Biochemist: A glutamate on a target helix stands out at this site, a charge among leucine, alanine and isoleucine side chains. The target is a beta/gamma crystallin 'Greek key' domain-containing protein from Sphingomonadales, possibly just one domain of it.

Target sequence: MSGDGQGKDSPEHGTQPSSLEQAAIDAGVIPDVRNMNLSGAFERRSDLGEDRFCAVGNDEHGYQVGLLAVFGPDSKCEAMGSAERVGENVRITLDGKEKCTIVASFDGVELQFPGDLPQSCKSYCTARASLDGVSFYLVGEGDAVARSTRGREIENLCPGG

Starting minibinder, 63 residues: QLEFLREFDAEIGDPYEAYTLKQLLLEPLRGARSRRERRRIYRDARRLVRRAARYNELQRRAQ

Predicted starting complex, target first:
């Protein structure tokens, strides 16, 4: 259950850099996320395991994506899908029996899911696992490293190309 | 210099980037007219520090 203003109250602000953000880009403190490709491999390690996300493609044609989020030996979320960039956001649609649409934020290195995903997204998870609020950090750029990303039940999370 | 800004050095890990970000914050903070506006500026700055730190880590691991 989301307790802050993430997502629903500020749709337009998530698509354009603030004046401070633009100044930081101009000064070279951070990269311009608009020039960074989503294609790559992403991870997050915890005591429970290693979460993985991968994307193959580009902004013009869209992305094939895959993910694994681990919450325990029998508790995980795992899926493949597609994605498109929408400003600083990434709209992910998971493929399967029920469509799960996630509007994640991407700042060039961190991919962050919102805390209040549609109920249909739980169909990609076992036990009490949930994709709500999960995040992943870029560890390698490009389609090649993305295609090497493996899941648990899905051997290759990003076969696209 | 605020205590919040001193923590930038440790988190960002690059003294040039930390100094530059601190300099970029001076004018917005000087022009802020409310506590709410100052909190927004600090929130935005913390987000930028985290982005810079993570990007630096990515570049380090790519070597």
């Amino acid at each position: 259950m989301s307790g802050d203003g993430q997502g629903k109250d500020s749709p337009e602000h998530g698509t354009q850099p603030s004046s401070l953000e633009q100044a930081a880009i101009d000064a070279g403190v951070i990269p311009d996320v608009r020039n960074m490709n989503l294609s790559g491999a992403f991870e997050r390690r915890s005591d429970l395991g290693e979460d993985r996300f991968c994307a193959v493609g580009n902004d013009e044609h869209g992305y094939q994506v895959g993910l694994l989020a681990v919450f325990g030996p029998d508790s995980k979320c795992e899926a493949m899908g597609s994605a498109e960039r929408v400003g600083e956001n990434v709209r992910i649609t998971l493929d399967g029996k029920e469509k799960c649409t996630i509007v994640a934020s991407f700042d060039g290195v961190e991919l962050q899911f919102p805390g209040d995903l549609p109920q249909s997204c739980k169909s990609y998870c076992t036990a009490r696992a949930s994709l709500d609020g999960v995040s992943f950090y870029l560890v390698g750029e490009g389609d090649a490293v993305a295609r090497s990303t493996r899941g648990r039940e899905i051997e290759n999370l990003c076969p696209g190309g | 210099q605020l205590e919040f800004l001193r923590e930038f050095d440790a988190e960002i890990g690059d003294p040039y980037e930390a100094y530059t970000l601190k300099q970029l914050l001076l004018e917005p903070l000087r022009g802020a007219r409310s506590r709410r506006e100052r909190r927004r500026i600090y929130r935005d700055a913390r987000r930028l520090v985290r982005r810079a730190a993570r990007y630096n880590e990515l570049q380090r691991r790519a070597q």

Structural biologist: That is the target's Glu21, which the binder faces with its second and third helices. All structures and binding effects here are computed, not measured, and may be mistaken. Each mutant is compared with the parent, the best binder so far.

Biochemist: What happens with binder arginine 51 to lysine and tyrosine 55 to methionine?

Structural biologist: Predicted affinity falls. In the parent's third helix, Arg51 forms a salt bridge with target Glu21 and hydrogen-bonds to the backbone of target Asp107, while Tyr55 rests on target Pro31 and Val109. The mutant has no reliable pose, so its contacts are unknown.

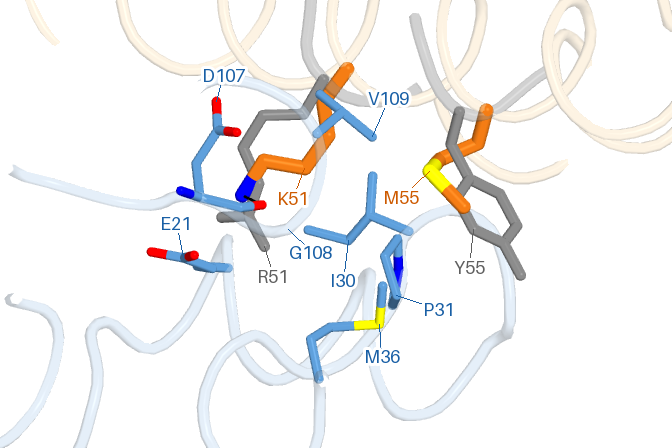
Arginine 51 to lysine and tyrosine 55 to methionine near target Glu21, Pro31 and Asp107, with old side chains gray, new ones orange and target residues blue. Here and below, any dashes link polar atoms that lie close in one sampled model; the description keeps to bonds found in a majority of the models.

Biochemist: Leucine 24 to methionine, with leucine 48 to tryptophan?

Structural biologist: It is predicted to bind far more weakly. Leu24, in the second helix, covers target Ala23 and Ala24; Leu48, in the third, meets target Leu20 and Glu21. Tryptophan may be too bulky, though the mutant's placement is uncertain.

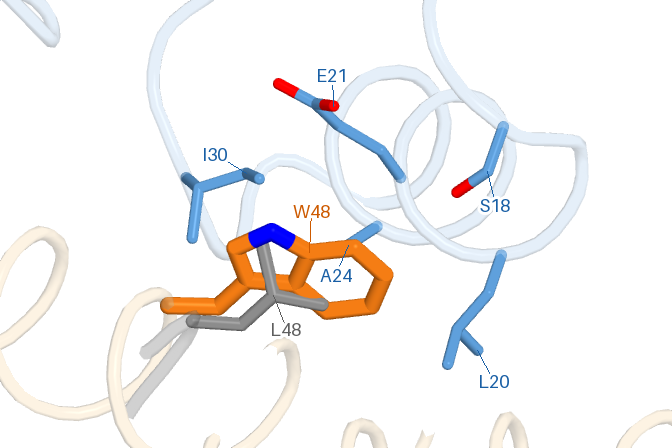
Leucine 48 to tryptophan near target Leu20 and Glu21.

Biochemist: Leucine 24 to phenylalanine, with tyrosine 42 to phenylalanine?

Structural biologist: Predicted affinity drops, and no dependable pose emerges. Tyr42 has no lasting target contact, so I suspect the ring at 24 fits poorly against the target's alanines.

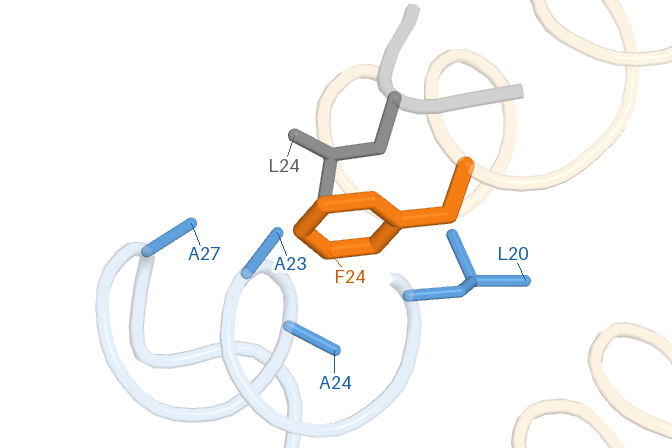
Leucine 24 to phenylalanine, laid onto the parent's pose near target Ala23 and Ala24.

Biochemist: Threonine 20 and tyrosine 55, each to asparagine?

Structural biologist: Weaker binding is predicted, with the pose unresolved. The binder's Thr20 lies against target Val29, and Tyr55 against target Pro31 and Val109. Polar amides are probably poor partners for those hydrocarbon surfaces.

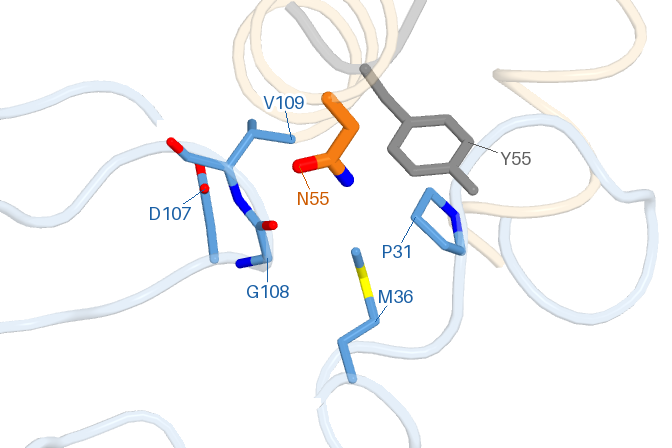
Tyrosine 55 to asparagine, laid onto the parent's pose near target Pro31 and Val109.

Biochemist: Arginine 51 to histidine, with tyrosine 55 to leucine?

Structural biologist: This mutant is predicted to bind more weakly and cannot be placed reliably. Histidine, shorter and mostly neutral, would struggle to reproduce the salt bridge to target Glu21, and leucine lacks tyrosine's flat face. Either could be responsible.

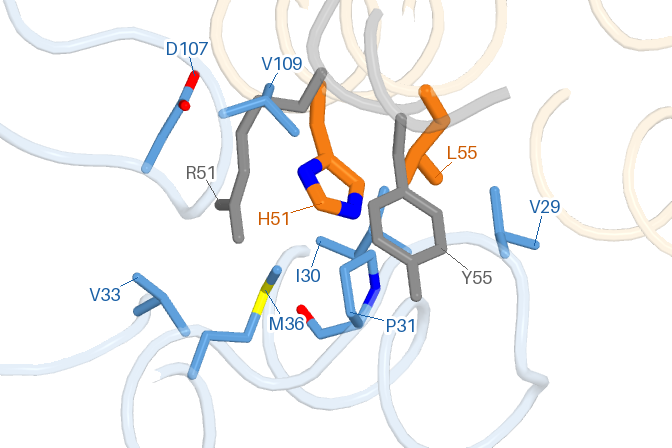
Arginine 51 to histidine and tyrosine 55 to leucine, laid onto the parent's pose near target Pro31 and Asp107.

Biochemist: Leucine 24 to phenylalanine, now with leucine 48 to glutamine?

Structural biologist: Predicted affinity falls. Besides the ring facing the target's alanines, glutamine would bring a polar group beside target Leu20. Without a trustworthy pose, both explanations remain guesses.

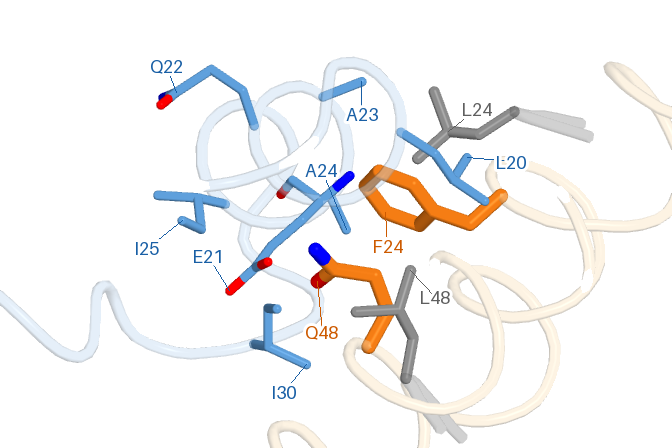
Leucine 24 to phenylalanine and leucine 48 to glutamine, laid onto the parent's pose near target Leu20 and Ala24.

Biochemist: Aspartate 44 to tryptophan, with arginine 54 to serine?

Structural biologist: The prediction is weaker binding, with no clear pose. In the third helix, Asp44 only grazes target Leu20, whereas Arg54 lies against target Val109 and Tyr137. Serine may be too small to cover them.

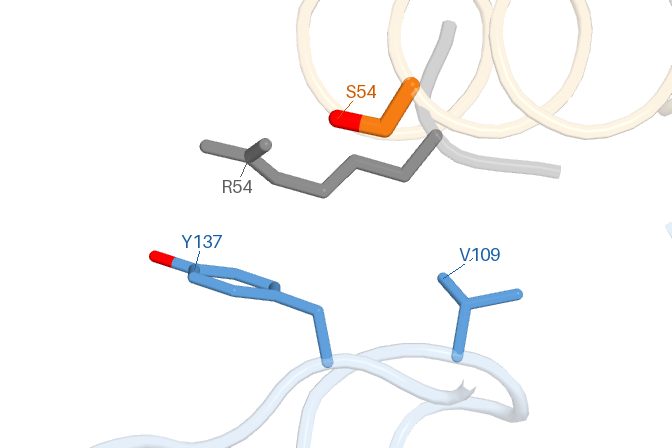
Arginine 54 to serine, laid onto the parent's pose near target Val109 and Tyr137.

Biochemist: Leucine 25 to valine, with arginine 54 to tyrosine?

Structural biologist: Predicted affinity declines. Valine may not reach target Leu20 as Leu25 does from the second helix, and a rigid ring may sit awkwardly against target Val109 and Tyr137. The pose is too uncertain to tell.

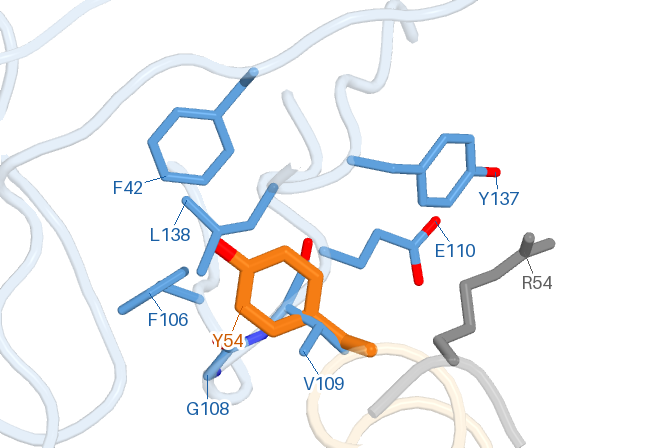
Arginine 54 to tyrosine, laid onto the parent's pose near target Val109 and Tyr137.

Biochemist: Tyrosine 16 to glutamate, with arginine 54 to isoleucine?

Structural biologist: This one is predicted to bind more tightly, and becomes the parent. Tyr16 only brushes target Ala27, and Glu16 makes no lasting contact. Ile54 keeps arginine's partners, target Val109 and Tyr137, although binder Tyr55 loses Val109. A compact hydrophobic side chain plausibly suits that patch, but Glu16 could contribute.

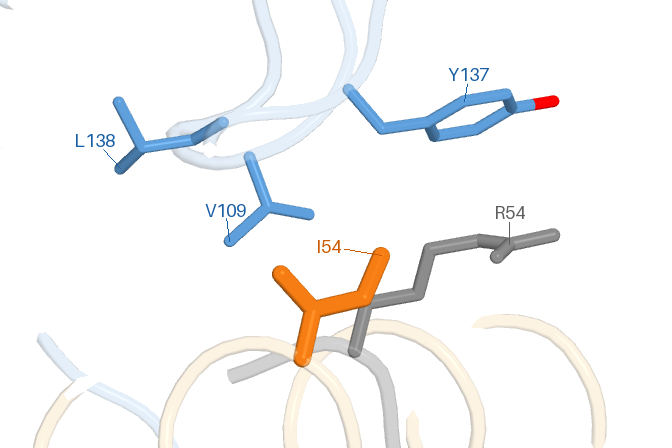
Arginine 54 to isoleucine near target Val109 and Tyr137.

Biochemist: Leucine 24 and arginine 51, each to tryptophan?

Structural biologist: Predicted affinity falls sharply, and no credible pose remains. Tryptophan cannot supply Arg51's salt bridge to target Glu21, and it may crowd the target alanines that Leu24 covers.

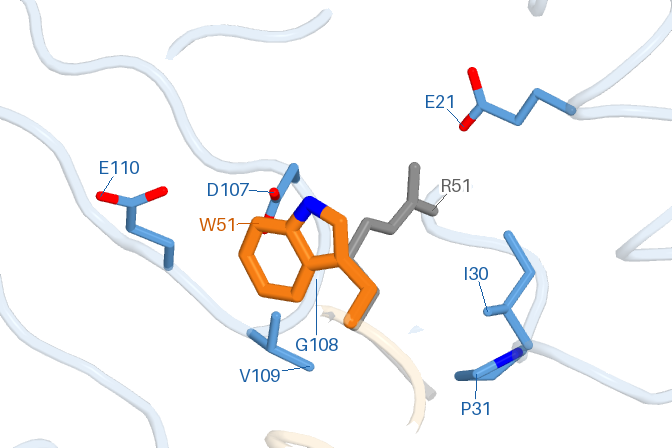
Arginine 51 to tryptophan, laid onto the parent's pose near target Glu21 and Asp107.

Biochemist: Leucine 25 to tyrosine, with leucine 48 to alanine?

Structural biologist: Much weaker binding is predicted. Both leucines touch target Leu20, so enlarging one and shrinking the other may spoil the fit around it. The new contacts cannot be established.

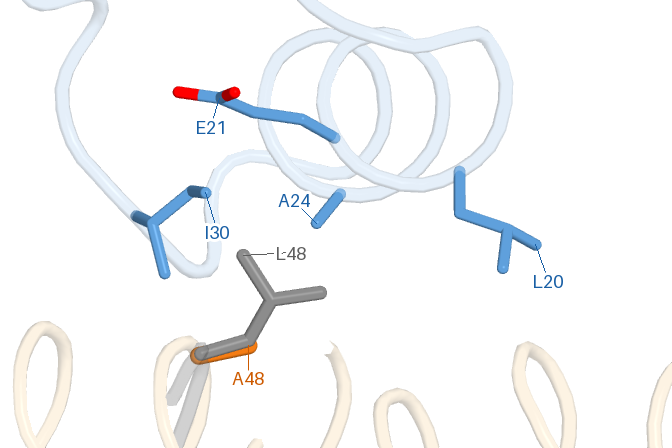
Leucine 48 to alanine near target Leu20 and Glu21.

Biochemist: Alanine 45 to methionine, with isoleucine 54 to arginine?

Structural biologist: Predicted affinity goes down, and the pose becomes doubtful. Ala45 has no regular target contact, so this supports isoleucine against target Val109 and Tyr137, though the methionine prevents a clean comparison.

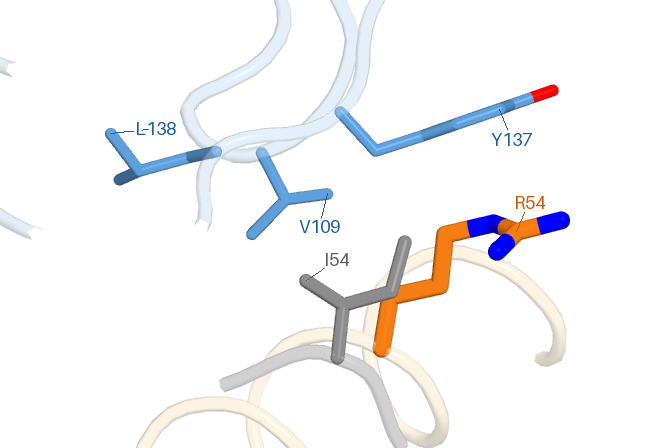
Isoleucine 54 to arginine near target Val109 and Tyr137.

Biochemist: Glutamate 17 to serine, with leucine 58 to phenylalanine?

Structural biologist: It is predicted to bind far more tightly, and both substitutions carry forward. Ser17, like Glu17, only skims target Val29. Phe58, in the third helix, keeps leucine's contacts with target Leu138 and Val139 and extends along that strand to Gly140 and Glu141. Binder Tyr55 also gains target Ile30 and regains Val109. The broader ring is the likelier cause, though it is not tested alone.

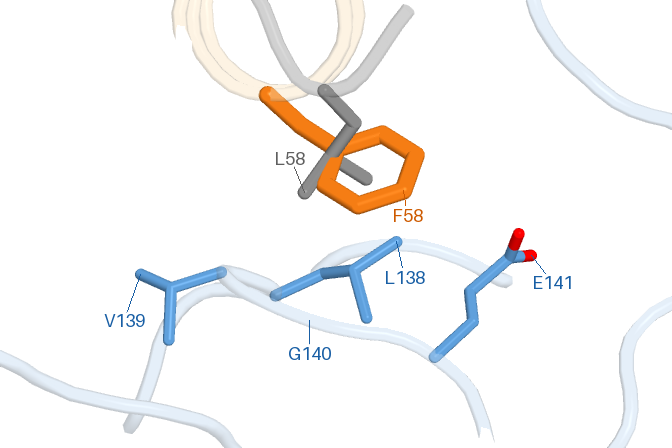
Leucine 58 to phenylalanine near target Leu138, Val139, Gly140 and Glu141.

Biochemist: Tyrosine 42 to methionine, with alanine 45 to glycine?

Structural biologist: Predicted affinity is essentially unchanged, so the parent stays. Neither third-helix position engages the target steadily, before or after.

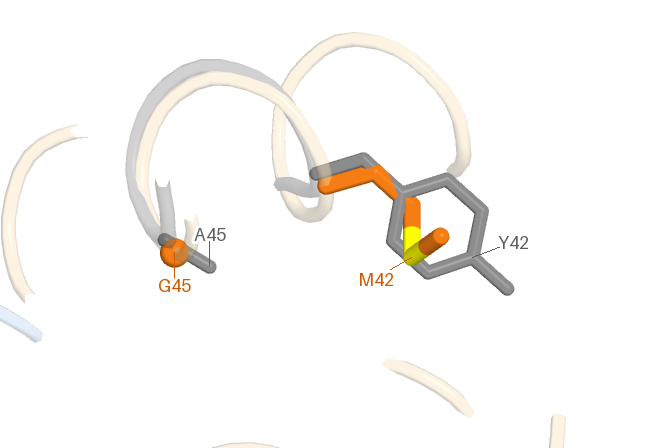
Tyrosine 42 to methionine and alanine 45 to glycine, with no target residue close enough to draw.

Biochemist: Proline 28 to alanine, with valine 49 to glutamine?

Structural biologist: It is predicted to bind about as tightly, and is not kept. Neither position holds a target contact in either design. Binder Leu25 slips off target Leu20, apparently at little cost.

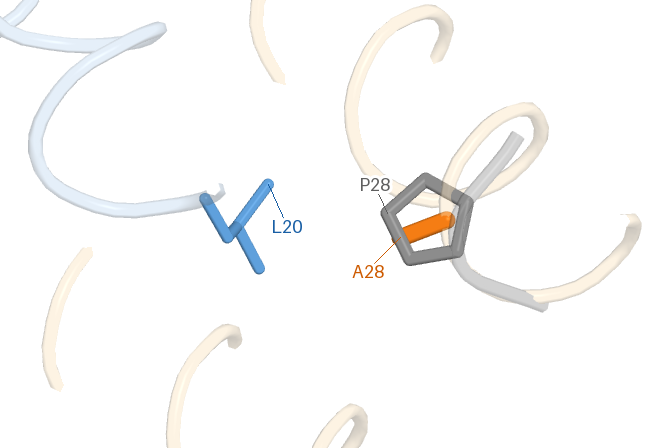
Proline 28 to alanine near target Leu20.

Biochemist: Phenylalanine 4 to leucine, with leucine 26 to isoleucine?

Structural biologist: Predicted affinity holds level, leaving the parent in place. These first- and second-helix positions remain hydrophobic and make no sustained contact with the target.

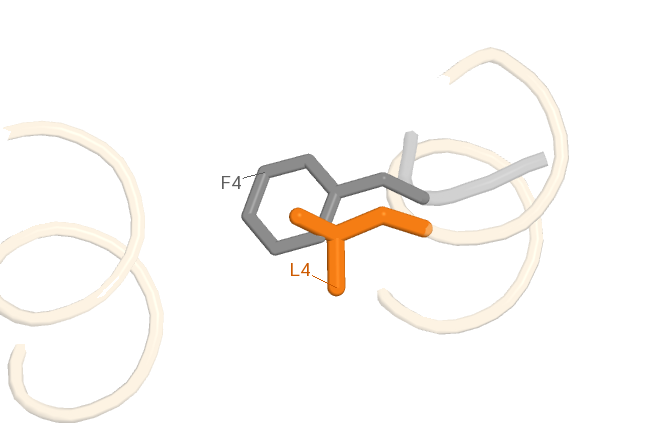
Phenylalanine 4 to leucine, with no target residue close enough to draw.

Biochemist: Arginine 51 to lysine, with arginine 61 to valine?

Structural biologist: Predicted affinity falls steeply. Lys51 keeps the salt bridge to target Glu21 and adds packing on Pro31, but loses this parent's salt bridge and backbone hydrogen bond to target Asp107. Binder Arg50 also loses its hydrogen bond to target Tyr137. Arginine's forked tip probably serves several partners in a way lysine cannot. Still, Val61 gives up Arg61's faint contact with target Glu43 and Val139, which may matter too.

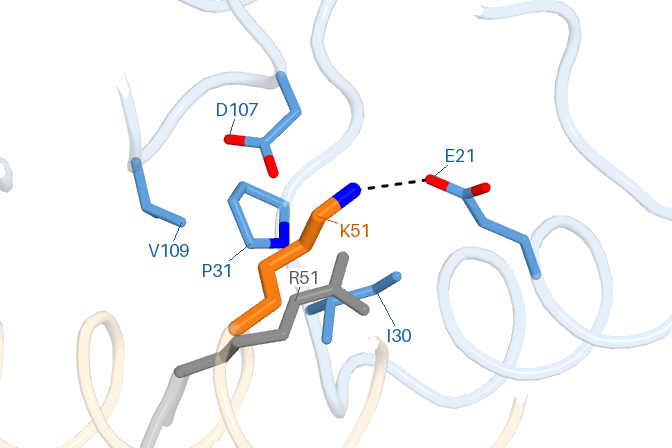
Arginine 51 to lysine near target Glu21 and Asp107.

Biochemist: Phenylalanine 8 and leucine 48, each to isoleucine?

Structural biologist: Predicted affinity rises, and both are kept. Position 8, in the first helix, has no persistent target contact either way. Ile48 retains target Leu20 and Glu21 and adds Ala24 and Ile30, while binder Tyr55 lets go of Ile30. Isoleucine's branching may fill this spot better, though an indirect effect of Ile8 is possible.

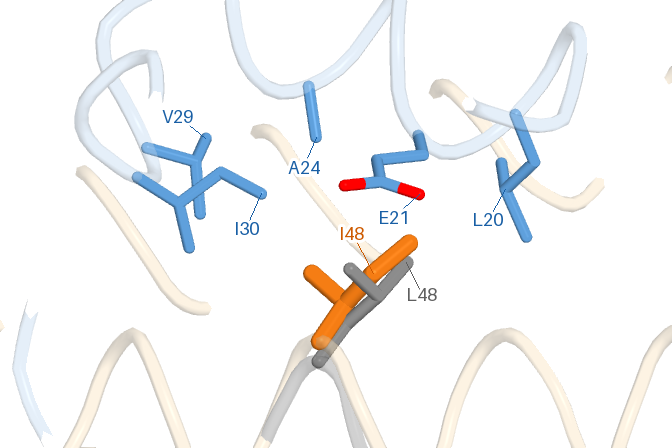
Leucine 48 to isoleucine near target Leu20, Glu21, Ala24 and Ile30.

Biochemist: Which design is best overall?

Structural biologist: That mutant, which carries Ile8, Glu16, Ser17, Ile48, Ile54 and Phe58. It is predicted to bind far more tightly than the starting design, with a confidently modelled interface.

Final sequence: QLEFLREIDAEIGDPESAYTLKQLLLEPLRGARSRRERRRIYRDARRIVRRAAIYNEFQRRAQ

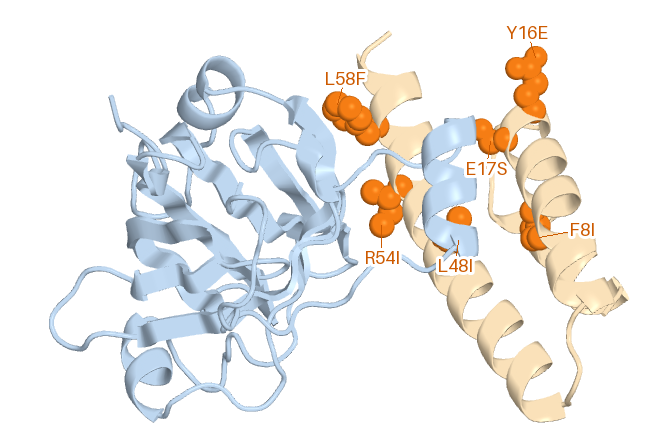
The final complex, with the target pale blue, the binder pale orange and side chains that differ from the start as orange spheres.

Biochemist: So what does this target want from a binder?

Structural biologist: The predictions favor hydrophobic packing around a central arginine, mostly from the binder's third helix. Arg51 pairs with target Glu21 and hydrogen-bonds to the backbone at Pro31 and Asp107, while Arg50 engages target Glu110 and Tyr137. Isoleucine suits 48, against target Leu20 and Ile30, and 54, against target Val109 and Tyr137. Aromatic rings suit 55, over target Pro31 and Val109, and 58, along the target strand from Leu138 to Glu141. From the second helix, Thr20, Leu24 and Leu25 cover target Val29, the two alanines and Leu20.

Because the substitutions come in pairs, individual preferences are inferences. The predictions argue against replacing Arg51, even with lysine, against replacing Tyr55 or enlarging Leu24, and against tiny, polar or bulky aromatic side chains at 48 and 54.